Q: The target is a Uma2 family endonuclease from Acidobacteriota: MATATPLPISVSEYLHTSYRPDCDYVDGIIEERNLGELDHAAMQGALMQWFSQHAREWGIHVYPEIRVQVSSTRFRIADICLVSRQAPREQIIQTPPVAVIEILSPEDRRPRYAQRLDDYRHMGVKHIWVIDPATRKGFDCSSRDWIETSHFVVSGSPVHLDLAALFAAIDEDHAR

The starting binder is a nanobody, numbered sequentially along its chain: EVQLVESGGGLVQAGGSLRLSCVASGITISTDTMAWYRQPPGNERDWVATITSKSTNYADSVKGRFTVSRDNAKNTLYLQMNSLEPEDTATYYCWDNDAQIWGQGTLVTVSS

Predicted structure:
């Protein structure tokens, strides 16, 4: 850390401060996130539409851009969280969601992105899915390995996502 | 039938200690993500602590005073509460995140 080493910000200060755009908090340090471009936004919208139309039937809520407390001193802003309807209602997610879905941007190929996925794993999230709009590939990142897949499922649940169908819906919408 | 049953609540003086238990039946909790929540009188249910197969995490307000643990042989989750303060007064609930079930709660009252 260079000359203007920022003073650590307490969890309390972070939680009572409004950031634009919303920021991650990592052990006293505010980490800015890049704003999504069209491809990121389109994917996020398509995911929201897909899960929302099934949410009641599948017993989940779907939340975009939600703050997740991954440890006592770490908070991540998740692109999409799937949360059981049986789970506690929380303004900040503190018990592991059913799934976390992250949508890559060009900058997300940096080392700090790996730490974000580890935080979800250590918190206890069992389904961590990563979608790259640039390559149209999806990855199951629930383990440390990035396992390429076009079909995502939540074990023991009707919750699923077909990546090809998702991109087809985006493509049709944009062709009009 | 799958259920979680909390016990160990009661009246305690400020500065005292209690250990809460959450006994599971109908499931094995040894690797589940489990959590304690508490509901102060007239308030919403607040997160207290989480235990996973790999880690434990605590709300700021209880860190250093409370410890979550489990005993796999007894299929029981524990919350050791030390240095209790009147603000810790609440009904404490056990939550099994894998099974998606709540316990019935146990009342803790901390007198000043």
């Amino acid at each position: 850390m260079a000359t203007a080493t920022p003073l650590p910000i307490s969890v309390s200060e972070y939680l009572h401060t409004s950031y634009r755009p919303d920021c991650d908090y990592v052990d006293g340090i505010i980490e800015e996130r890049n704003l999504g471009e069209l491809d990121h936004a389109a994917m996020q919208g398509a995911l929201m539409q897909w899960f929302s139309q099934h949410a009641r039937e599948w017993g989940i809520h779907v939340y975009p851009e939600i703050r997740v407390q991954v440890s006592s001193t770490r908070f991540r802003i998740a692109d999409i969280c799937l949360v059981s309807r049986q789970a506690p209602r929380e303004q900040i997610i503190q018990t592991p969601p059913v799934a976390v879905i992250e949508i890559l941007s060009p900058e997300d190929r940096r080392p700090r992105y790996a730490q974000r996925l580890d935080d979800y794993r250590h918190m206890g999230v069992k389904h961590i899915w990563v979608i790259d709009p640039a390559t149209r590939k999806g990855f199951d990142c629930s383990s440390r390995d990035w396992i390429e897949t076009s079909h995502f499922v939540v074990s023991g649940s009707p919750v699923h996502l077909d990546l090809a169908a998702l991109f087809a819906a985006i493509d049709e919408d944009h062709a009009r | 039938e799958v259920q979680l049953v909390e016990s160990g609540g009661g009246l305690v003086q400020a500065g005292g200690s209690l250990r809460l238990s959450c006994v599971a039946s109908g499931i094995t909790i040894s690797t589940d993500t489990m959590a304690w929540y508490r509901q102060p009188p007239g308030n919403e249910r607040d997160w207290v602590a989480t235990i996973t197969s790999k880690s434990t995490n605590y709300a700021d307000s209880v860190k250093g005073r409370f410890t979550v643990s489990r005993d796999n042989a007894k299929n029981t989750l524990y919350l050791q509460m030390n240095s209790l303060e009147p603000e810790d007064t609440a009904t404490y609930y056990c939550w099994d995140n894998d099974a998606q079930i709540w316990g019935q709660g146990t009342l803790v009252t901390v007198s000043s």

A: All structures and binding changes here are computational predictions, not measurements.

Q: The binder's Trp95, in CDR3, rests against target Gln86, Ala87 and Pro88. What would you expect from valine in its place?

A: Expect weaker binding, likely. The mutant has no reliably predicted position on the target. Valine is probably too small to cover that loop as the broad tryptophan ring does.

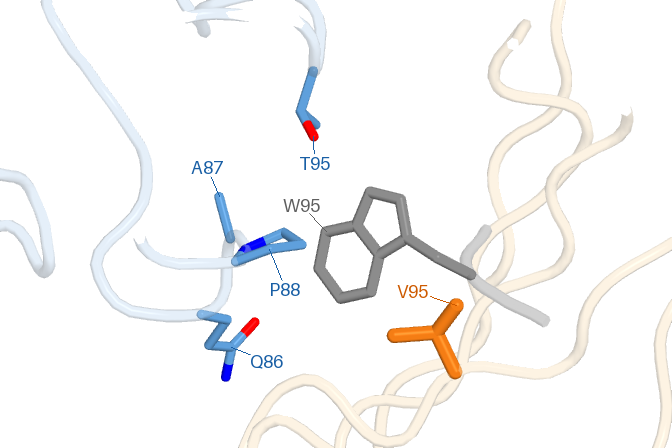
Valine (orange) in place of binder Trp95 (gray), with target Gln86, Ala87, Pro88 and Thr95 in blue. Only one of the repeated predictions is pictured each time, with dashes for its possible hydrogen bonds; a bond that most other predictions lack is treated as absent in the text.

Q: In CDR2, Ser55 hydrogen-bonds to target His122's backbone, while Tyr58 makes no consistent contact. Would arginine in place of each, plus threonine in place of Trp95, bind weaker or stronger than the start?

A: Weaker, the prediction says, with no clear binding arrangement. Losing the tryptophan may contribute, but the three effects cannot be separated.

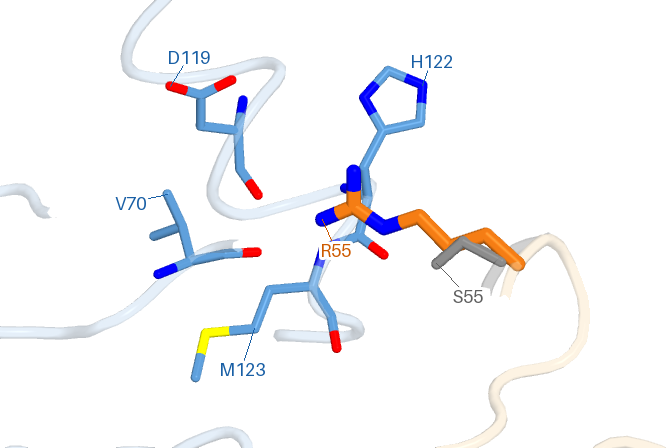
Arginine in place of Ser55, overlaid on the earlier pose, with target Asp119, His122 and Met123.

Q: Gln100, in CDR3, touches and hydrogen-bonds to target Ser84. What's the verdict on glutamate in its place?

A: Favorable: stronger predicted binding, making this the best design so far. The contacts stay the same, so they don't explain the gain, though a carboxylate may accept the serine's hydrogen bond more strongly.

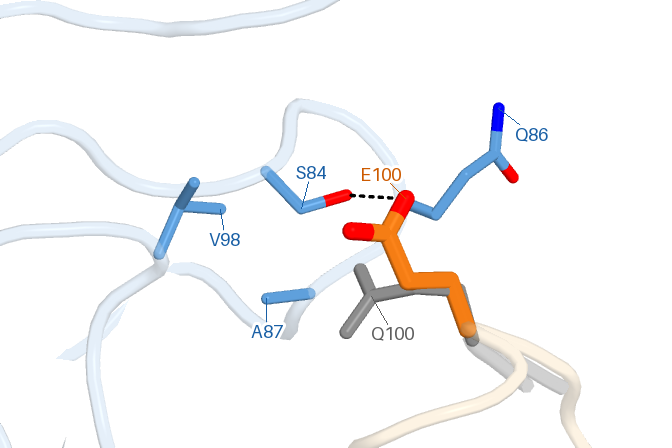
Glutamate in place of Gln100, with target Ser84, Gln86, Ala87 and Val98.

Q: Thr50, in CDR2, lies against target Thr95. How would isoleucine in its place affect complex formation?

A: It is predicted to be disfavored, so threonine stays. Isoleucine reaches target Pro96 as well as Thr95, while binder Asn57 shifts its packing from target Ser71 to Ser72. That shift may cost more than the added contact gains.

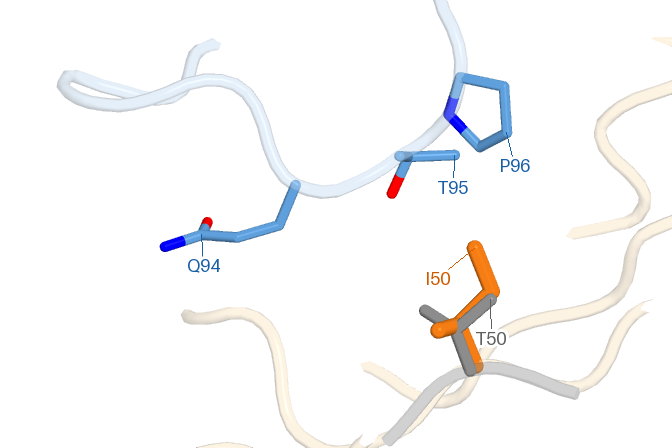
Isoleucine in place of Thr50, with target Gln94, Thr95 and Pro96.

Q: Does tyrosine in place of Glu100, the partner of target Ser84, raise, lower or preserve binding?

A: It lowers predicted binding sharply, and no dependable complex emerges. The bulky, neutral ring probably cannot reproduce glutamate's hydrogen bond.

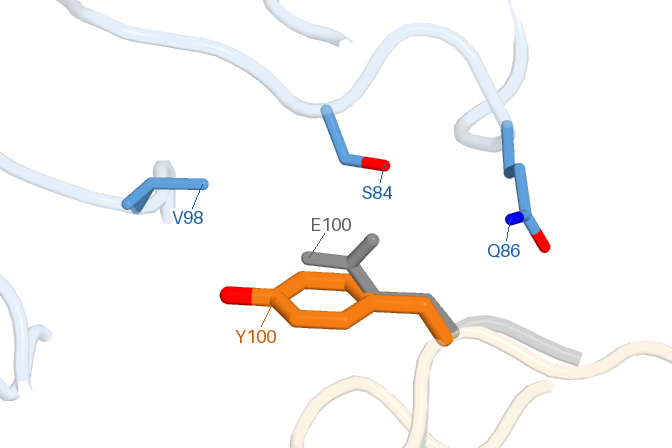
Tyrosine in place of Glu100, with target Ser84, Gln86 and Val98.

Q: With serine in place of Glu100 facing target Ser84, is the mutant a stronger or weaker binder?

A: A much weaker one, by prediction, again without a settled pose. Serine may be too short, whereas glutamine and glutamate both have the reach.

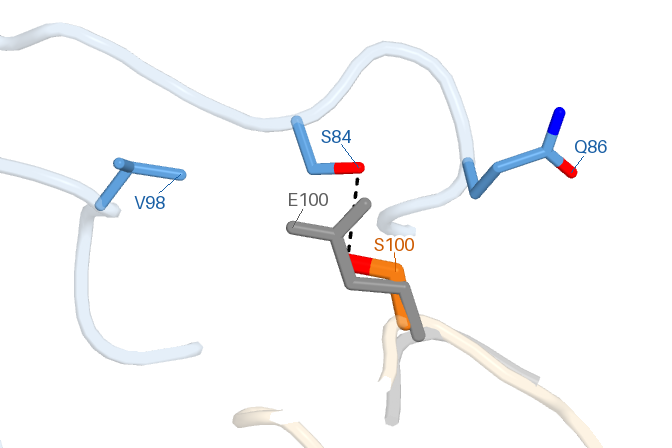
Serine in place of Glu100, with target Ser84, Gln86 and Val98.

Q: Asn57, in CDR2, touches target Ser71 and hydrogen-bonds to Ser72's backbone and side chain. What would you expect from alanine in its place?

A: Expect far weaker binding. The new contacts are uncertain, but a methyl group cannot form those hydrogen bonds, which likely explains the loss.

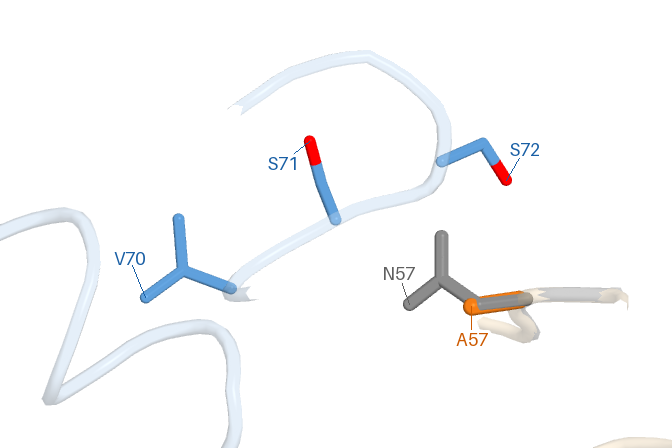
Alanine in place of Asn57, overlaid on the earlier pose, with target Val70, Ser71 and Ser72.

Q: Take aspartate in place of CDR1's Thr33, methionine in place of Asn57 and leucine in place of Trp95. The originals meet target Pro96, Ser71 and Ser72, and Gln86 and Ala87, respectively. Weaker or stronger?

A: Far weaker in the prediction, which cannot place the binder reliably. Lost hydrogen bonds, a missing ring and a charge beside proline could each contribute.

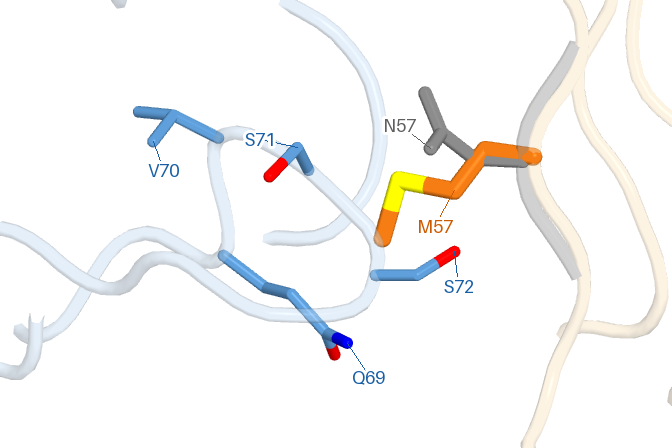
Methionine in place of Asn57, overlaid on the earlier pose, with target Gln69, Ser71 and Ser72.

Q: In CDR3, Asn97 hydrogen-bonds to target Pro96's backbone, and Asp98 forms a salt bridge with target Lys126. What's the verdict on arginine in place of Asn97, asparagine in place of Asp98 and leucine in place of the serine-binding Asn57?

A: Unfavorable: much weaker predicted binding, with no trustworthy pose. The mutations remove the salt bridge's negative charge and two hydrogen-bonding amides, so no single one can be blamed.

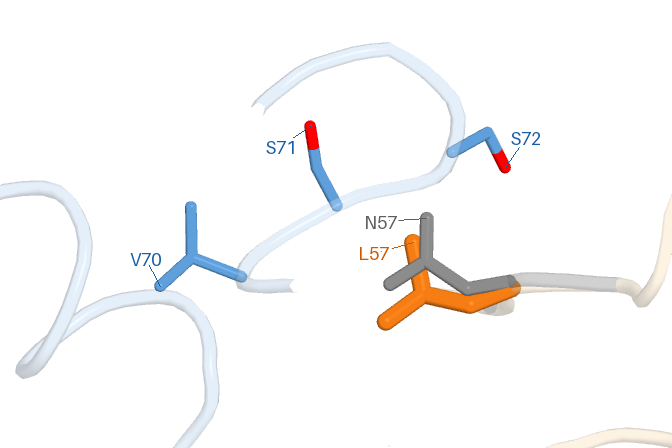
Leucine in place of Asn57, overlaid on the earlier pose, with target Val70, Ser71 and Ser72.

Q: Thr52, in CDR2, only grazes the target's helical His122 and Met123. How would asparagine in its place affect complex formation?

A: It is predicted to be favored, so Asn52 joins Glu100 in the best design so far. It hydrogen-bonds to the backbone of both target residues, probably because its amide reaches farther than threonine's hydroxyl. Binder Lys54 also gains contact with target His122, and binder Trp95 with target Pro88 and Thr95.

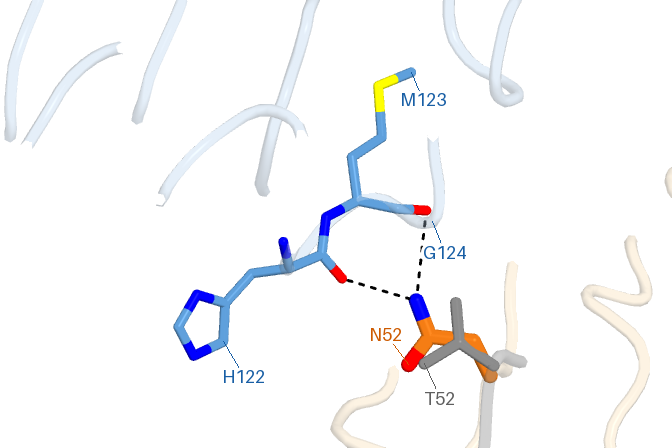
Asparagine in place of Thr52, with target His122, Met123 and Gly124.

Q: Neighboring Ser53 has no lasting contact with the target. Does aspartate in its place raise, lower or preserve binding?

A: It roughly preserves predicted binding, and serine stays. Aspartate finds no steady partner either, which is presumably why it matters little.

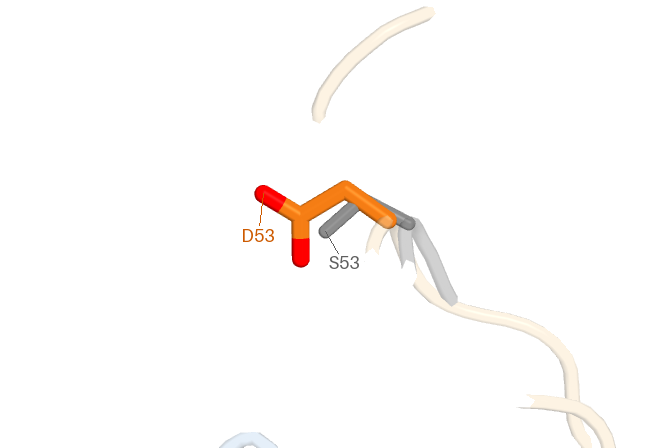
Aspartate in place of Ser53, with no target residue close enough to draw.

Q: Trp95 now touches target Gln86, Ala87, Pro88 and Thr95. Does alanine in its place make a stronger or weaker binder?

A: A far weaker one, as modelled, with no well-defined complex. As with valine, a small side chain probably leaves that loop surface uncovered.

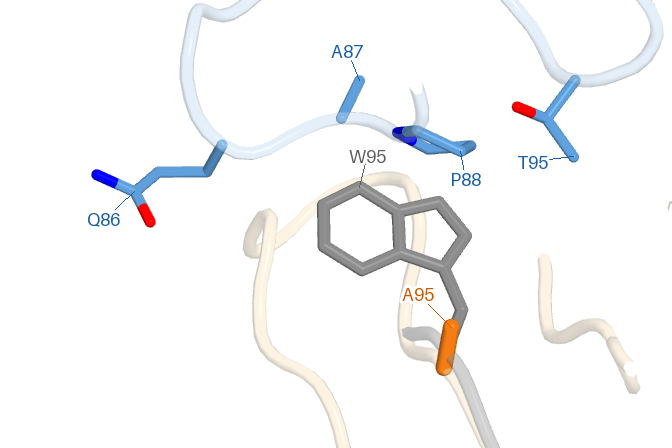
Alanine in place of Trp95, overlaid on the earlier pose, with target Gln86, Ala87, Pro88 and Thr95.

Q: Asn52 bonds to target His122 and Met123, Asn97 to target Thr95 and Pro96, and Glu100 to target Ser84. What would you expect from threonine, serine and proline in their respective places?

A: Expect much weaker binding. The mutant's placement is unresolved. Hydrogen bonds are probably lost at several sites, and proline may distort CDR3, but their shares are unknown.

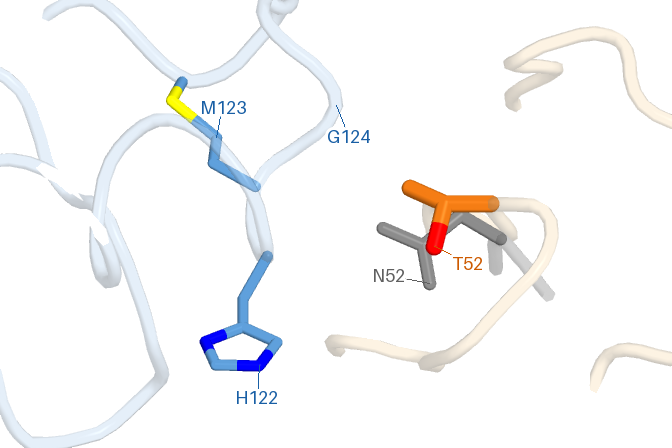
Threonine in place of Asn52, with target His122, Met123 and Gly124.

Q: Consider glutamate in place of Asn52, serine in place of Asn57 and leucine in place of Trp95, which hold the target's His122 helix, Ser72 loop and Pro88 loop. Weaker or stronger?

A: Far weaker, according to the prediction, and without a convincing pose. Disturbing three attachment points together is the likely cause.

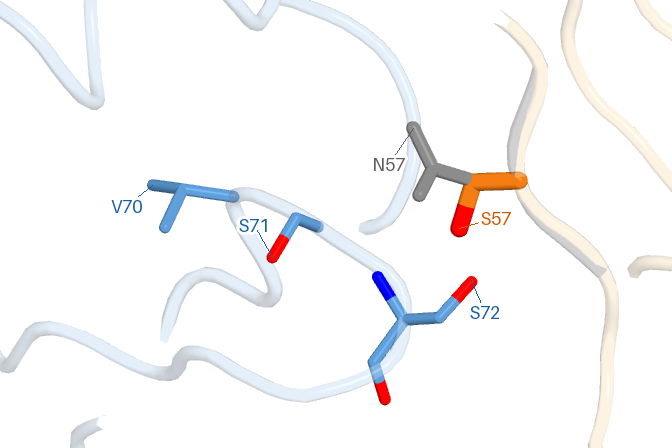
Serine in place of Asn57, overlaid on the earlier pose, with target Val70, Ser71 and Ser72.

Q: Thr31, in CDR1, has no regular contact, Thr50 just brushes target Gln94 and Thr95, and Asn57 holds target Ser71 and Ser72. What's the verdict on aspartate, isoleucine and arginine in their respective places?

A: Favorable: stronger predicted binding, and all three are kept. Arg57 lies along both serines and hydrogen-bonds to target Gln94's backbone and side chain. Ile50 presses against target Thr95, while Asp31 has no steady partner. Binder Tyr58 loses a backbone hydrogen bond to target Ser72, and Trp95 its contact with target Thr95. Arginine's reach may outweigh those losses and let the binder accommodate isoleucine, which was unfavorable alone, but no mutant isolates that effect.

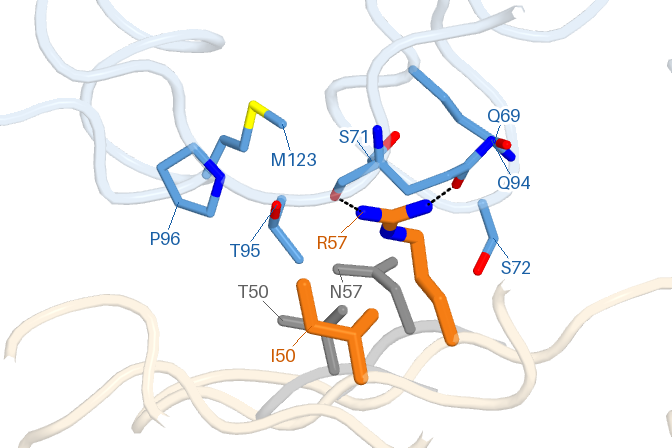
Arginine in place of Asn57 and isoleucine in place of Thr50, with target Ser71, Ser72, Gln94 and Thr95.

Q: Which design is best overall?

A: The one carrying Asp31, Ile50, Asn52, Arg57 and Glu100: EVQLVESGGGLVQAGGSLRLSCVASGITISDDTMAWYRQPPGNERDWVAIINSKSTRYADSVKGRFTVSRDNAKNTLYLQMNSLEPEDTATYYCWDNDAEIWGQGTLVTVSS

It is predicted to bind far better than the start, with moderate confidence in its interface.

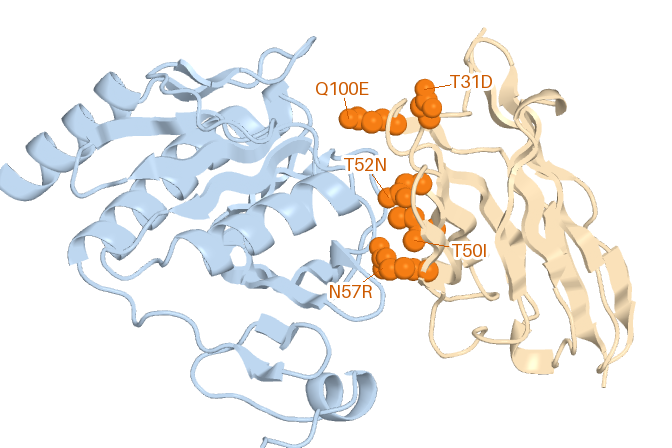
The final complex, with the target pale blue, the binder pale orange and side chains differing from the start as orange spheres.

Q: What does this target want from a binder?

A: The predictions favor aromatic side chains against its loops: Trp95 over target Gln86 to Pro88, accompanied by framework Tyr37 and Trp102 at target Pro88 and Trp47 at target Gln94.

Around these, they favor polar side chains with enough reach: Asn52 for the target's His122 and Met123 backbone, Arg57 for target Ser71, Ser72 and Gln94, and Glu100 for target Ser84. Asn97's hydrogen bonds and Asp98's salt bridge to target Lys126 look worth keeping, though neither is mutated alone.

They argue against small residues at binder position 95, alanine at 57, and tyrosine or serine at 100. Extra hydrophobic contact, as at position 50, is no guarantee of stronger predicted binding.